The target is a YkgJ family cysteine cluster protein from Euryarchaeota.

Target sequence: MSIMATFVCTRCGKCCMSLGRHIRIERSISPVQHYVRDAISGEVTLVSIHPDNRALFSEGALEGGCPFLRKGGDAPFTCTIYGMRPRICREFRCRTMVITGPDGEEAGYVKGRRTLVTSDPVLEALWQKIPPGAGDGVIREILGRNSYHAEPLT

Starting minibinder sequence: GLERIRRRLRRGLDRAKEGELSPEEFFRLMRRLAREFERLVRRRGSRRGRRRMVREAQRRLYPVFLDILMYYAEEEEAFDLLDEFHRVMERFEQ

Co-folded model of the target and the binder:
Amino acid sequence: MSIMATFVCTRCGKCCMSLGRHIRIERSISPVQHYVRDAISGEVTLVSIHPDNRALFSEGALEGGCPFLRKGGDAPFTCTIYGMRPRICREFRCRTMVITGPDGEEAGYVKGRRTLVTSDPVLEALWQKIPPGAGDGVIREILGRNSYHAEPLT
Amino acid sequence: GLERIRRRLRRGLDRAKEGELSPEEFFRLMRRLAREFERLVRRRGSRRGRRRMVREAQRRLYPVFLDILMYYAEEEEAFDLLDEFHRVMERFEQ
């Protein structure tokens, strides 16, 4: 049985800038409570701005992203409704593959199709040898020859 | 119908994951299916019928749309093409 990596948002903001184009405030009940529509699923979710994020939220929305995304706080980006996110935001995982090293510990992960995130220089070097058009099976095989195990998450 | 669009998106994504379709080839498929989806919705003879089709599409296509966005999270074009589907959905959701 492989150990599945638990997704933890790194608050890099990238998916919220892109995915957030589908998130709209349908109606505001108050400055801190809103009905939010997700155009992809058609669902409407009642959300509240987290008390710790109210000042940050009041600074105004970023250009072109989710209306609840802000720069700053204790990370590069903050979702001001993270604990109450619509279903699509809860189910979206920007990590598509986790890579375990020879010691059994997480050595890196993949974002989207082919973006490796790692501090392991051996893994980085192996990744550079994988042909750009290689599919998931070939990636797993090449990494496996060197005792790196890739586990698709989707 | 919708099921054919869903199956072709899913199959296309599976092929893309195995390296059988380039991102550009997959995006061309998405673009073609967005046009097919719009035609499917417009052929409904009533506002109620079009609204019902949109709601069914949101339910039926959501899983594959999510998977496409996760796989192509670094590819802005995937988000743009999904916007084409949503523009149709918003237009007729009323």
């Amino acid at each position: 049985m492989s150990i599945m990596a638990t997704f933890v948002c790194t608050r890099c903001g990238k998916c919220c800038m892109s995915l957030g184009r589908h998130i709209r405030i349908e109606r505001s009940i108050s400055p801190v409570q809103h009905y939010v529509r997700d155009a992809i699923s058609g669902e409407v979710t009642l959300v509240s701005i987290h008390p710790d994020n109210r000042a940050l939220f009041s600074e105004g929305a970023l250009e072109g992203g989710c209306p609840f995304l802000r720069k700053g706080g204790d990370a590069p980006f903050t979702c001001t409704i993270y604990g109450m996110r619509p279903r699509i935001c809860r189910e979206f995982r920007c990590r598509t593959m986790v890579i375990t090293g020879p010691d059994g510990e997480e050595a890196g992960y993949v974002k989207g199709r082919r973006t490796l995130v790692t501090s392991d220089p051996v893994l980085e070097a192996l990744w550079q040898k994988i042909p750009p058009g290689a599919g998931d099976g070939v990636i797993r095989e090449i990494l496996g020859r060197n005792s790196y195990h890739a586990e698709p998450l989707t | 119908g919708l099921e054919r669009i869903r199956r072709r998106l899913r199959r296309g994504l599976d092929r893309a994951k195995e390296g059988e379709l380039s991102p550009e080839e997959f995006f061309r498929l998405m673009r073609r299916l967005a046009r097919e989806f719009e035609r499917l919705v417009r052929r409904r003879g009533s506002r109620r019928g079009r609204r019902r089709m949109v709601r069914e599409a949101q339910r039926r296509l959501y899983p594959v749309f999510l998977d496409i966005l996760m796989y192509y999270a670094e590819e802005e074009e995937a988000f743009d093409l999904l916007d084409e589907f949503h523009r149709v959905m918003e237009r007729f959701e009323q």

Every structure and every effect on binding described here is computed, not measured.

The first variant swaps the binder's Y62 for glutamine, and binding-wise, Y62Q is predicted to be impaired. In the parent, the best design so far, this helix 3 tyrosine lies against target S41, R87, I88 and E91 and hydrogen-bonds to E91. Glutamine reaches only target I40 and S41, suggesting that the ring is needed to span the site.

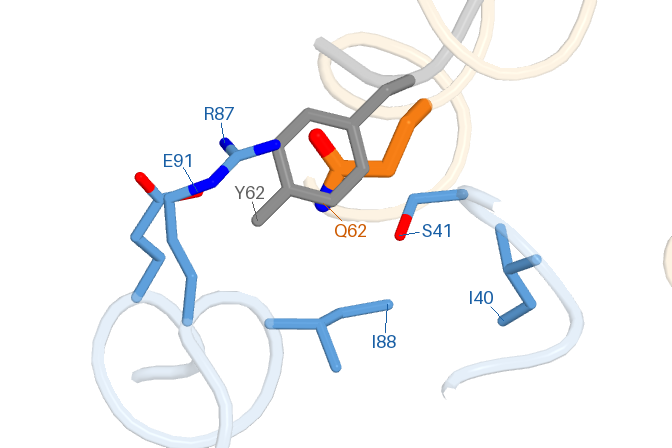
Y62Q, with the old side chain gray, the new one orange, and target I40, S41, R87, I88 and E91 blue. These views use one predicted model apiece and draw its polar contacts as dashes; the discussion ignores those that don't recur across predictions.

For M70Q+E75D, the computed verdict is an equivalent binder. M70 rests on target F92, R93 and T154, whereas Q70 keeps F92 and hydrogen-bonds to the R93 backbone. The shorter D75 preserves the salt bridge to target R113.

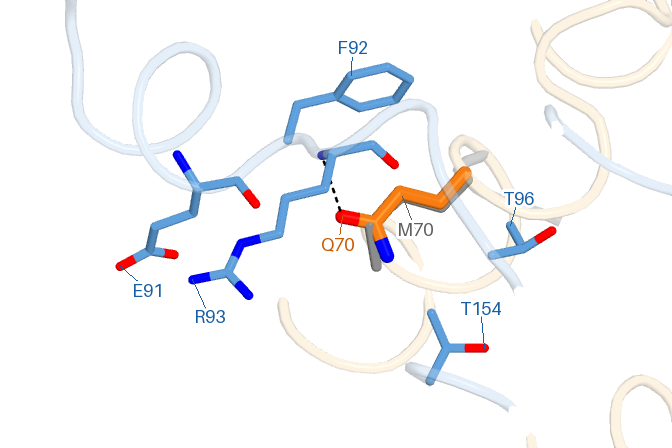
M70Q beside target F92, R93 and T154.

Between the parent and P23N+M70L, neither is predicted to bind better. N23 gives up proline's contact with target R113, and L70 stays on target F92 and R93 but leaves T154. Those lost contacts appear dispensable here.

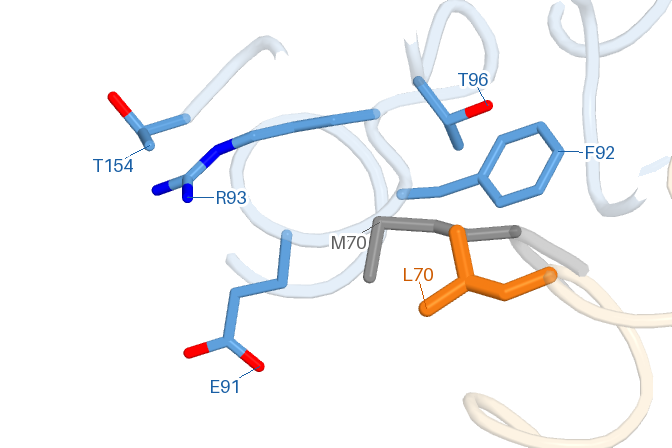
M70L with target F92, R93 and T154.

With Q58H+M70E, modelled binding is unchanged. H58 retains glutamine's contact with target S41, adding G42 and a hydrogen bond to the I40 backbone. E70 forms a salt bridge and a backbone hydrogen bond with target R93, yet the extra polar links bring no net gain.

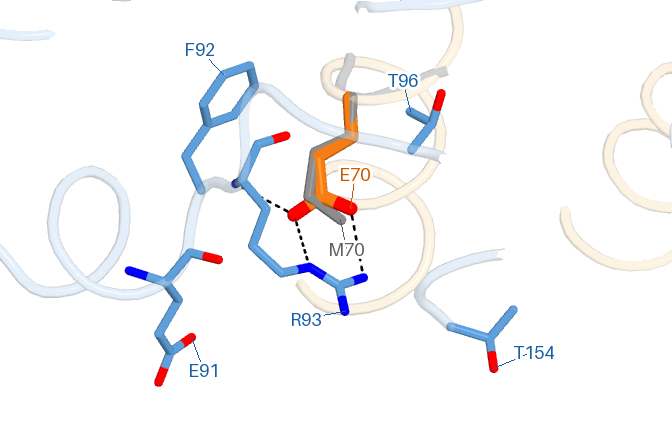
M70E near target F92, R93 and T154.

Next is F79E, and the prediction is an equivalent binder. On binder helix 4, F79 leans on target S18 and L19. Glutamate instead hydrogen-bonds to target S18 and H22 and touches R21, apparently an even trade of hydrophobic for polar contact.

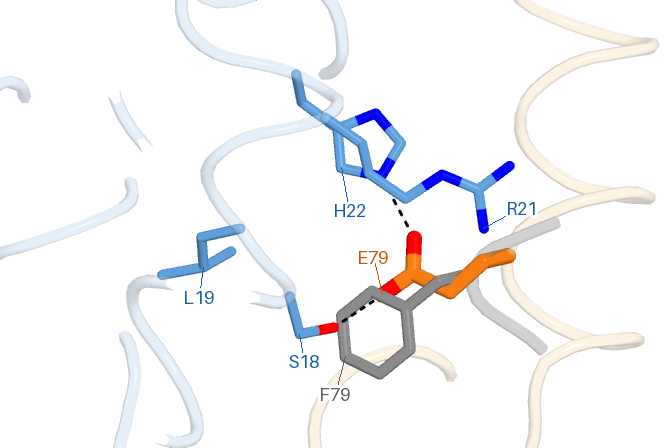
F79E among target S18, L19, R21 and H22.

Of the parent and M70Q alone, neither is expected to bind more tightly. Glutamine again exchanges target T154 for a hydrogen bond to the R93 backbone. Every side chain tried here touches target F92, which may be all the position requires.

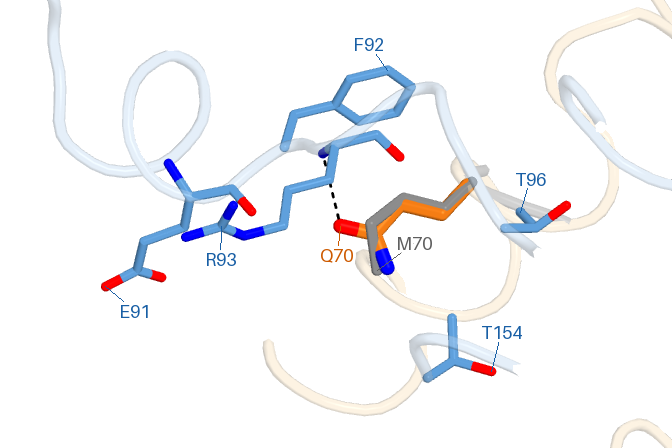
The single swap M70Q with target F92, R93 and T154.

Q58H by itself leaves predicted binding unchanged. Histidine again bonds to the target's I40 backbone and reaches G42, but binder H86 loses its hold on target H22, possibly offsetting the gain.

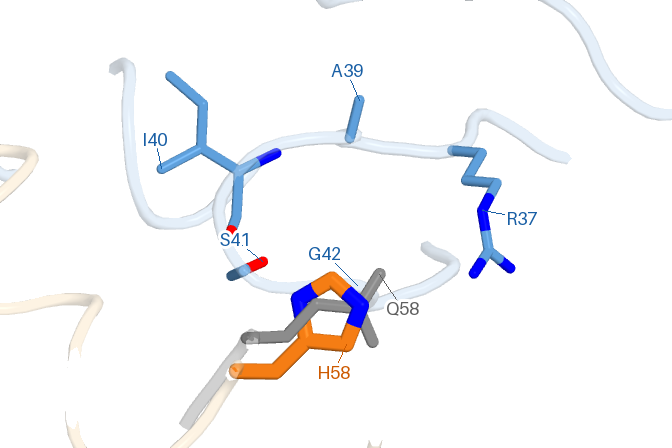
Q58H beside target I40, S41 and G42.

For G19S+L66Y, the computed verdict is a severely impaired binder. In the parent, the loop residue G19 only grazes target G133 and G135, while L66 sits against target E91 and F92. The variant cannot be placed reliably on the target, so its contacts offer no explanation, and neither swap can be singled out.

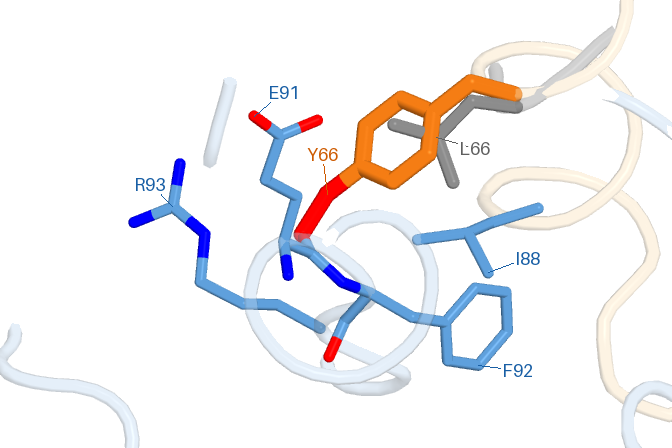
L66Y with target I88, E91, F92 and R93.

Of the parent and F79H, the better predicted binder is the variant. Histidine keeps phenylalanine's contact with target S18, trades L19 for R21 and H22, and hydrogen-bonds to H22. Glutamate also bonded to H22 without benefit, so the advantage may lie in combining a ring with polarity. Contacts shift on binder helix 3 too, where L69 now meets target L19, I40 and I88. F79H is carried forward.

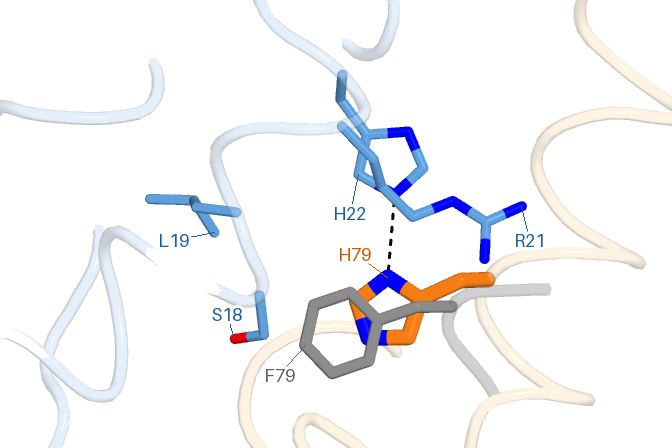
F79H among target S18, L19, R21 and H22.

Binding-wise, H79W+D83W is predicted to be impaired. W79 spreads over target C15, S18, L19 and F92 but lacks histidine's bond to H22. W83 still touches target R21 and H22, without aspartate's salt bridge and hydrogen bond. Added bulk seems a poor substitute for these polar links, and the parent stays.

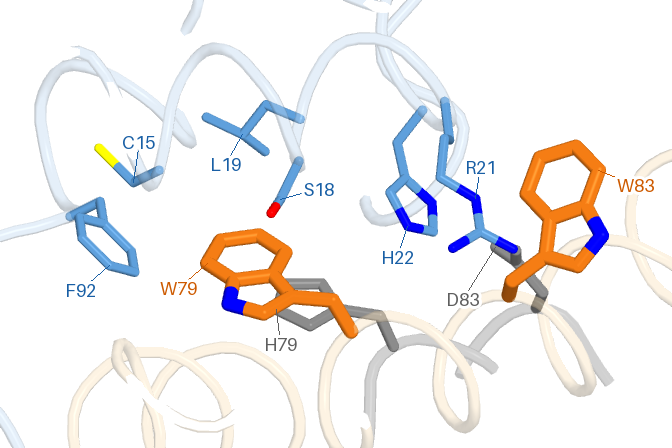
H79W+D83W with target C15, S18, L19, R21, H22 and F92.

For A73Q+H86I, the prediction is an improved binder. A73, in a binder loop, scarcely reaches the target, whereas glutamine extends to target F92, C94 and G112 and hydrogen-bonds to the C94 backbone. I86 loses histidine's bond to the target's A39 backbone but sets a hydrophobic side chain against H22, A39 and I40. Either swap could be responsible, and both enter the parent.

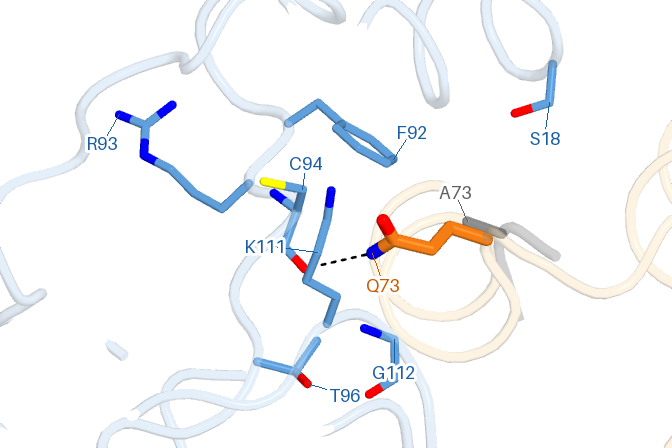
A73Q near target F92, C94 and G112.

Between this parent and L82I+M89F, the variant is expected to bind better. L82 has no consistent partner on the target, while the differently branched isoleucine meets target H22 and I40. F89, like the methionine before it, only brushes target A39 and I40. The visible gain in contact is at position 82, but the swaps are not tested apart. Both are kept.

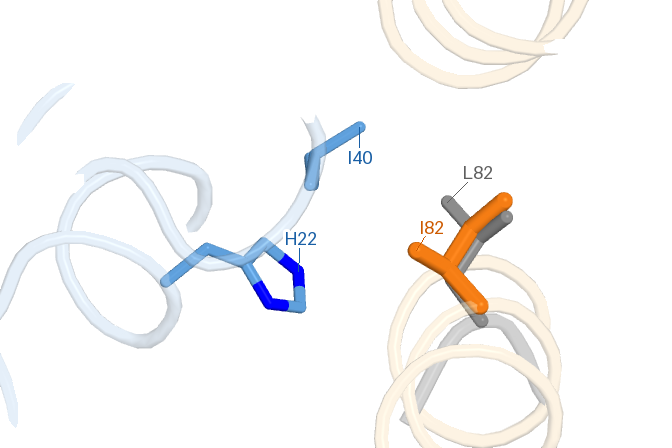
L82I beside target H22 and I40.

With L66W, modelled binding is severely impaired. Tryptophan keeps leucine's contacts with target E91 and F92 and adds I88, so lost contacts do not explain the drop. Both variants with a large aromatic here fare very badly, which suggests that the site has little room beyond a leucine.

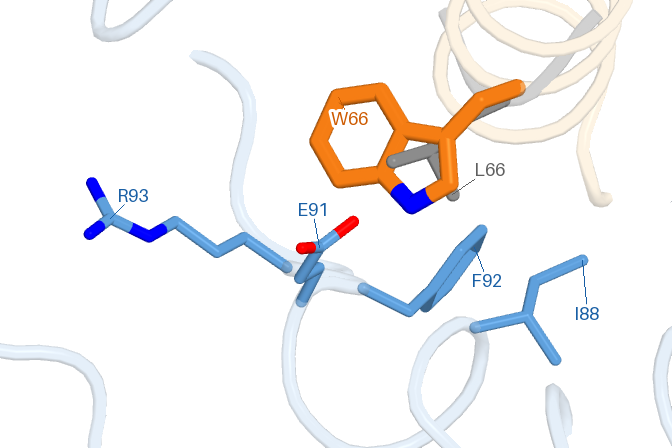
L66W with target I88, E91, F92 and R93.

For D80Q+I82M, the computed verdict is an equivalent binder, and the parent is retained. Methionine covers target H22 and I40 as isoleucine does. Binder positions 80 and 83 both lose their salt bridges to target R21, hinting that these bridges contribute little.

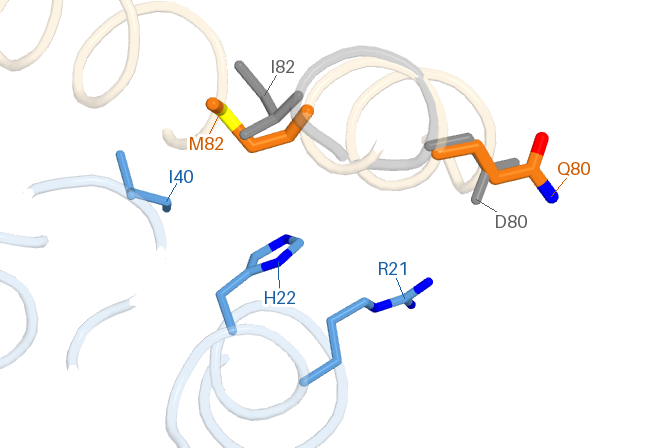
D80Q+I82M near target R21, H22 and I40.

Of the parent and H79F+I86H, which restores two starting residues, the better predicted binder is the parent. F79 returns to target L19 and gives up the hydrogen bond to H22, while H86 lacks isoleucine's contact with target I40. This agrees with the earlier gains, though it does not show how the cost is divided.

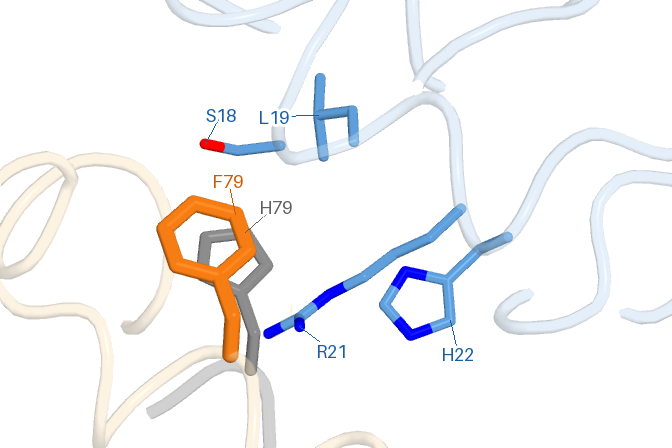
H79F among target S18, L19, R21 and H22.

Binding-wise, Q58N+E90R is predicted to be impaired. The shorter N58 only skims target S41, on which glutamine rests. E90 forms a salt bridge with target R24, and arginine replaces it with a nearby like charge. Lost packing and repulsion are both plausible causes, and neither swap is kept.

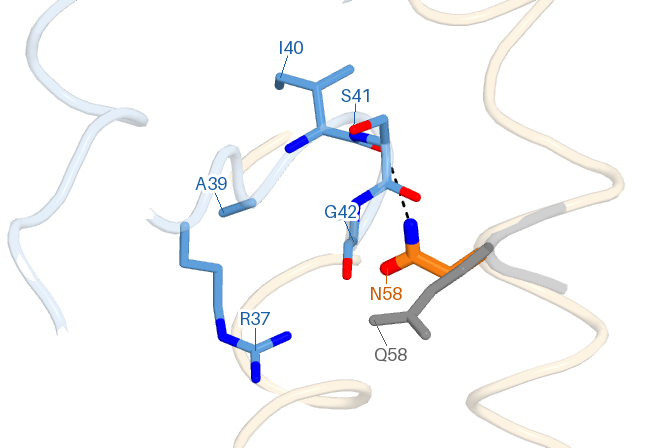
Q58N beside target A39, I40, S41 and G42.

The best design of the series carries A73Q+F79H+L82I+H86I+M89F and is predicted to bind far better than the start, with a confidently modelled interface.

Final sequence: GLERIRRRLRRGLDRAKEGELSPEEFFRLMRRLAREFERLVRRRGSRRGRRRMVREAQRRLYPVFLDILMYYQEEEEAHDLIDEFIRVFERFEQ

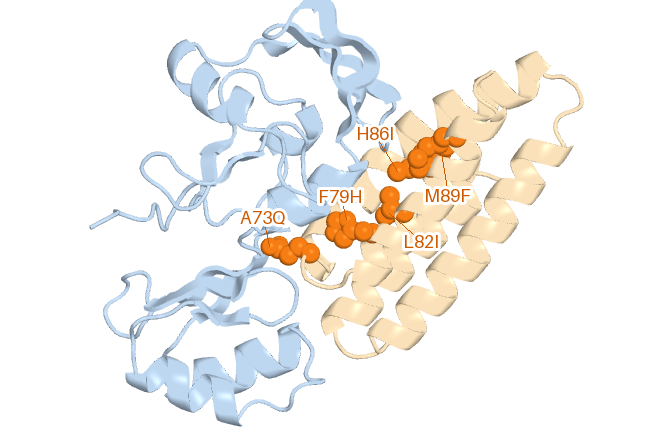
The whole final complex, with the target pale blue, the binder pale orange, and side chains that differ from the start as orange spheres.

The predictions favor a binder that engages this target mainly through helices 3 and 4. On helix 3, they prefer tyrosine at 62, reaching from target S41 to E91, and leucine at 66 against target E91 and F92. Position 70 accepts methionine, leucine, glutamine or glutamate, and 58 takes glutamine or histidine. On helix 4, the clearest preference is for histidine at 79, a compact polar ring facing target S18, R21 and H22.

Paired swaps give less direct support to glutamine at binder position 73, within reach of the target's C94 backbone, and to nonaromatic hydrophobic side chains at 82 and 86 over target H22 and I40. The role of binder F89 remains unresolved. The predictions argue against large aromatics at binder position 66, glutamine at 62, tryptophans together at 79 and 83, and a shortened 58 combined with a positive charge at 90, opposite target R24.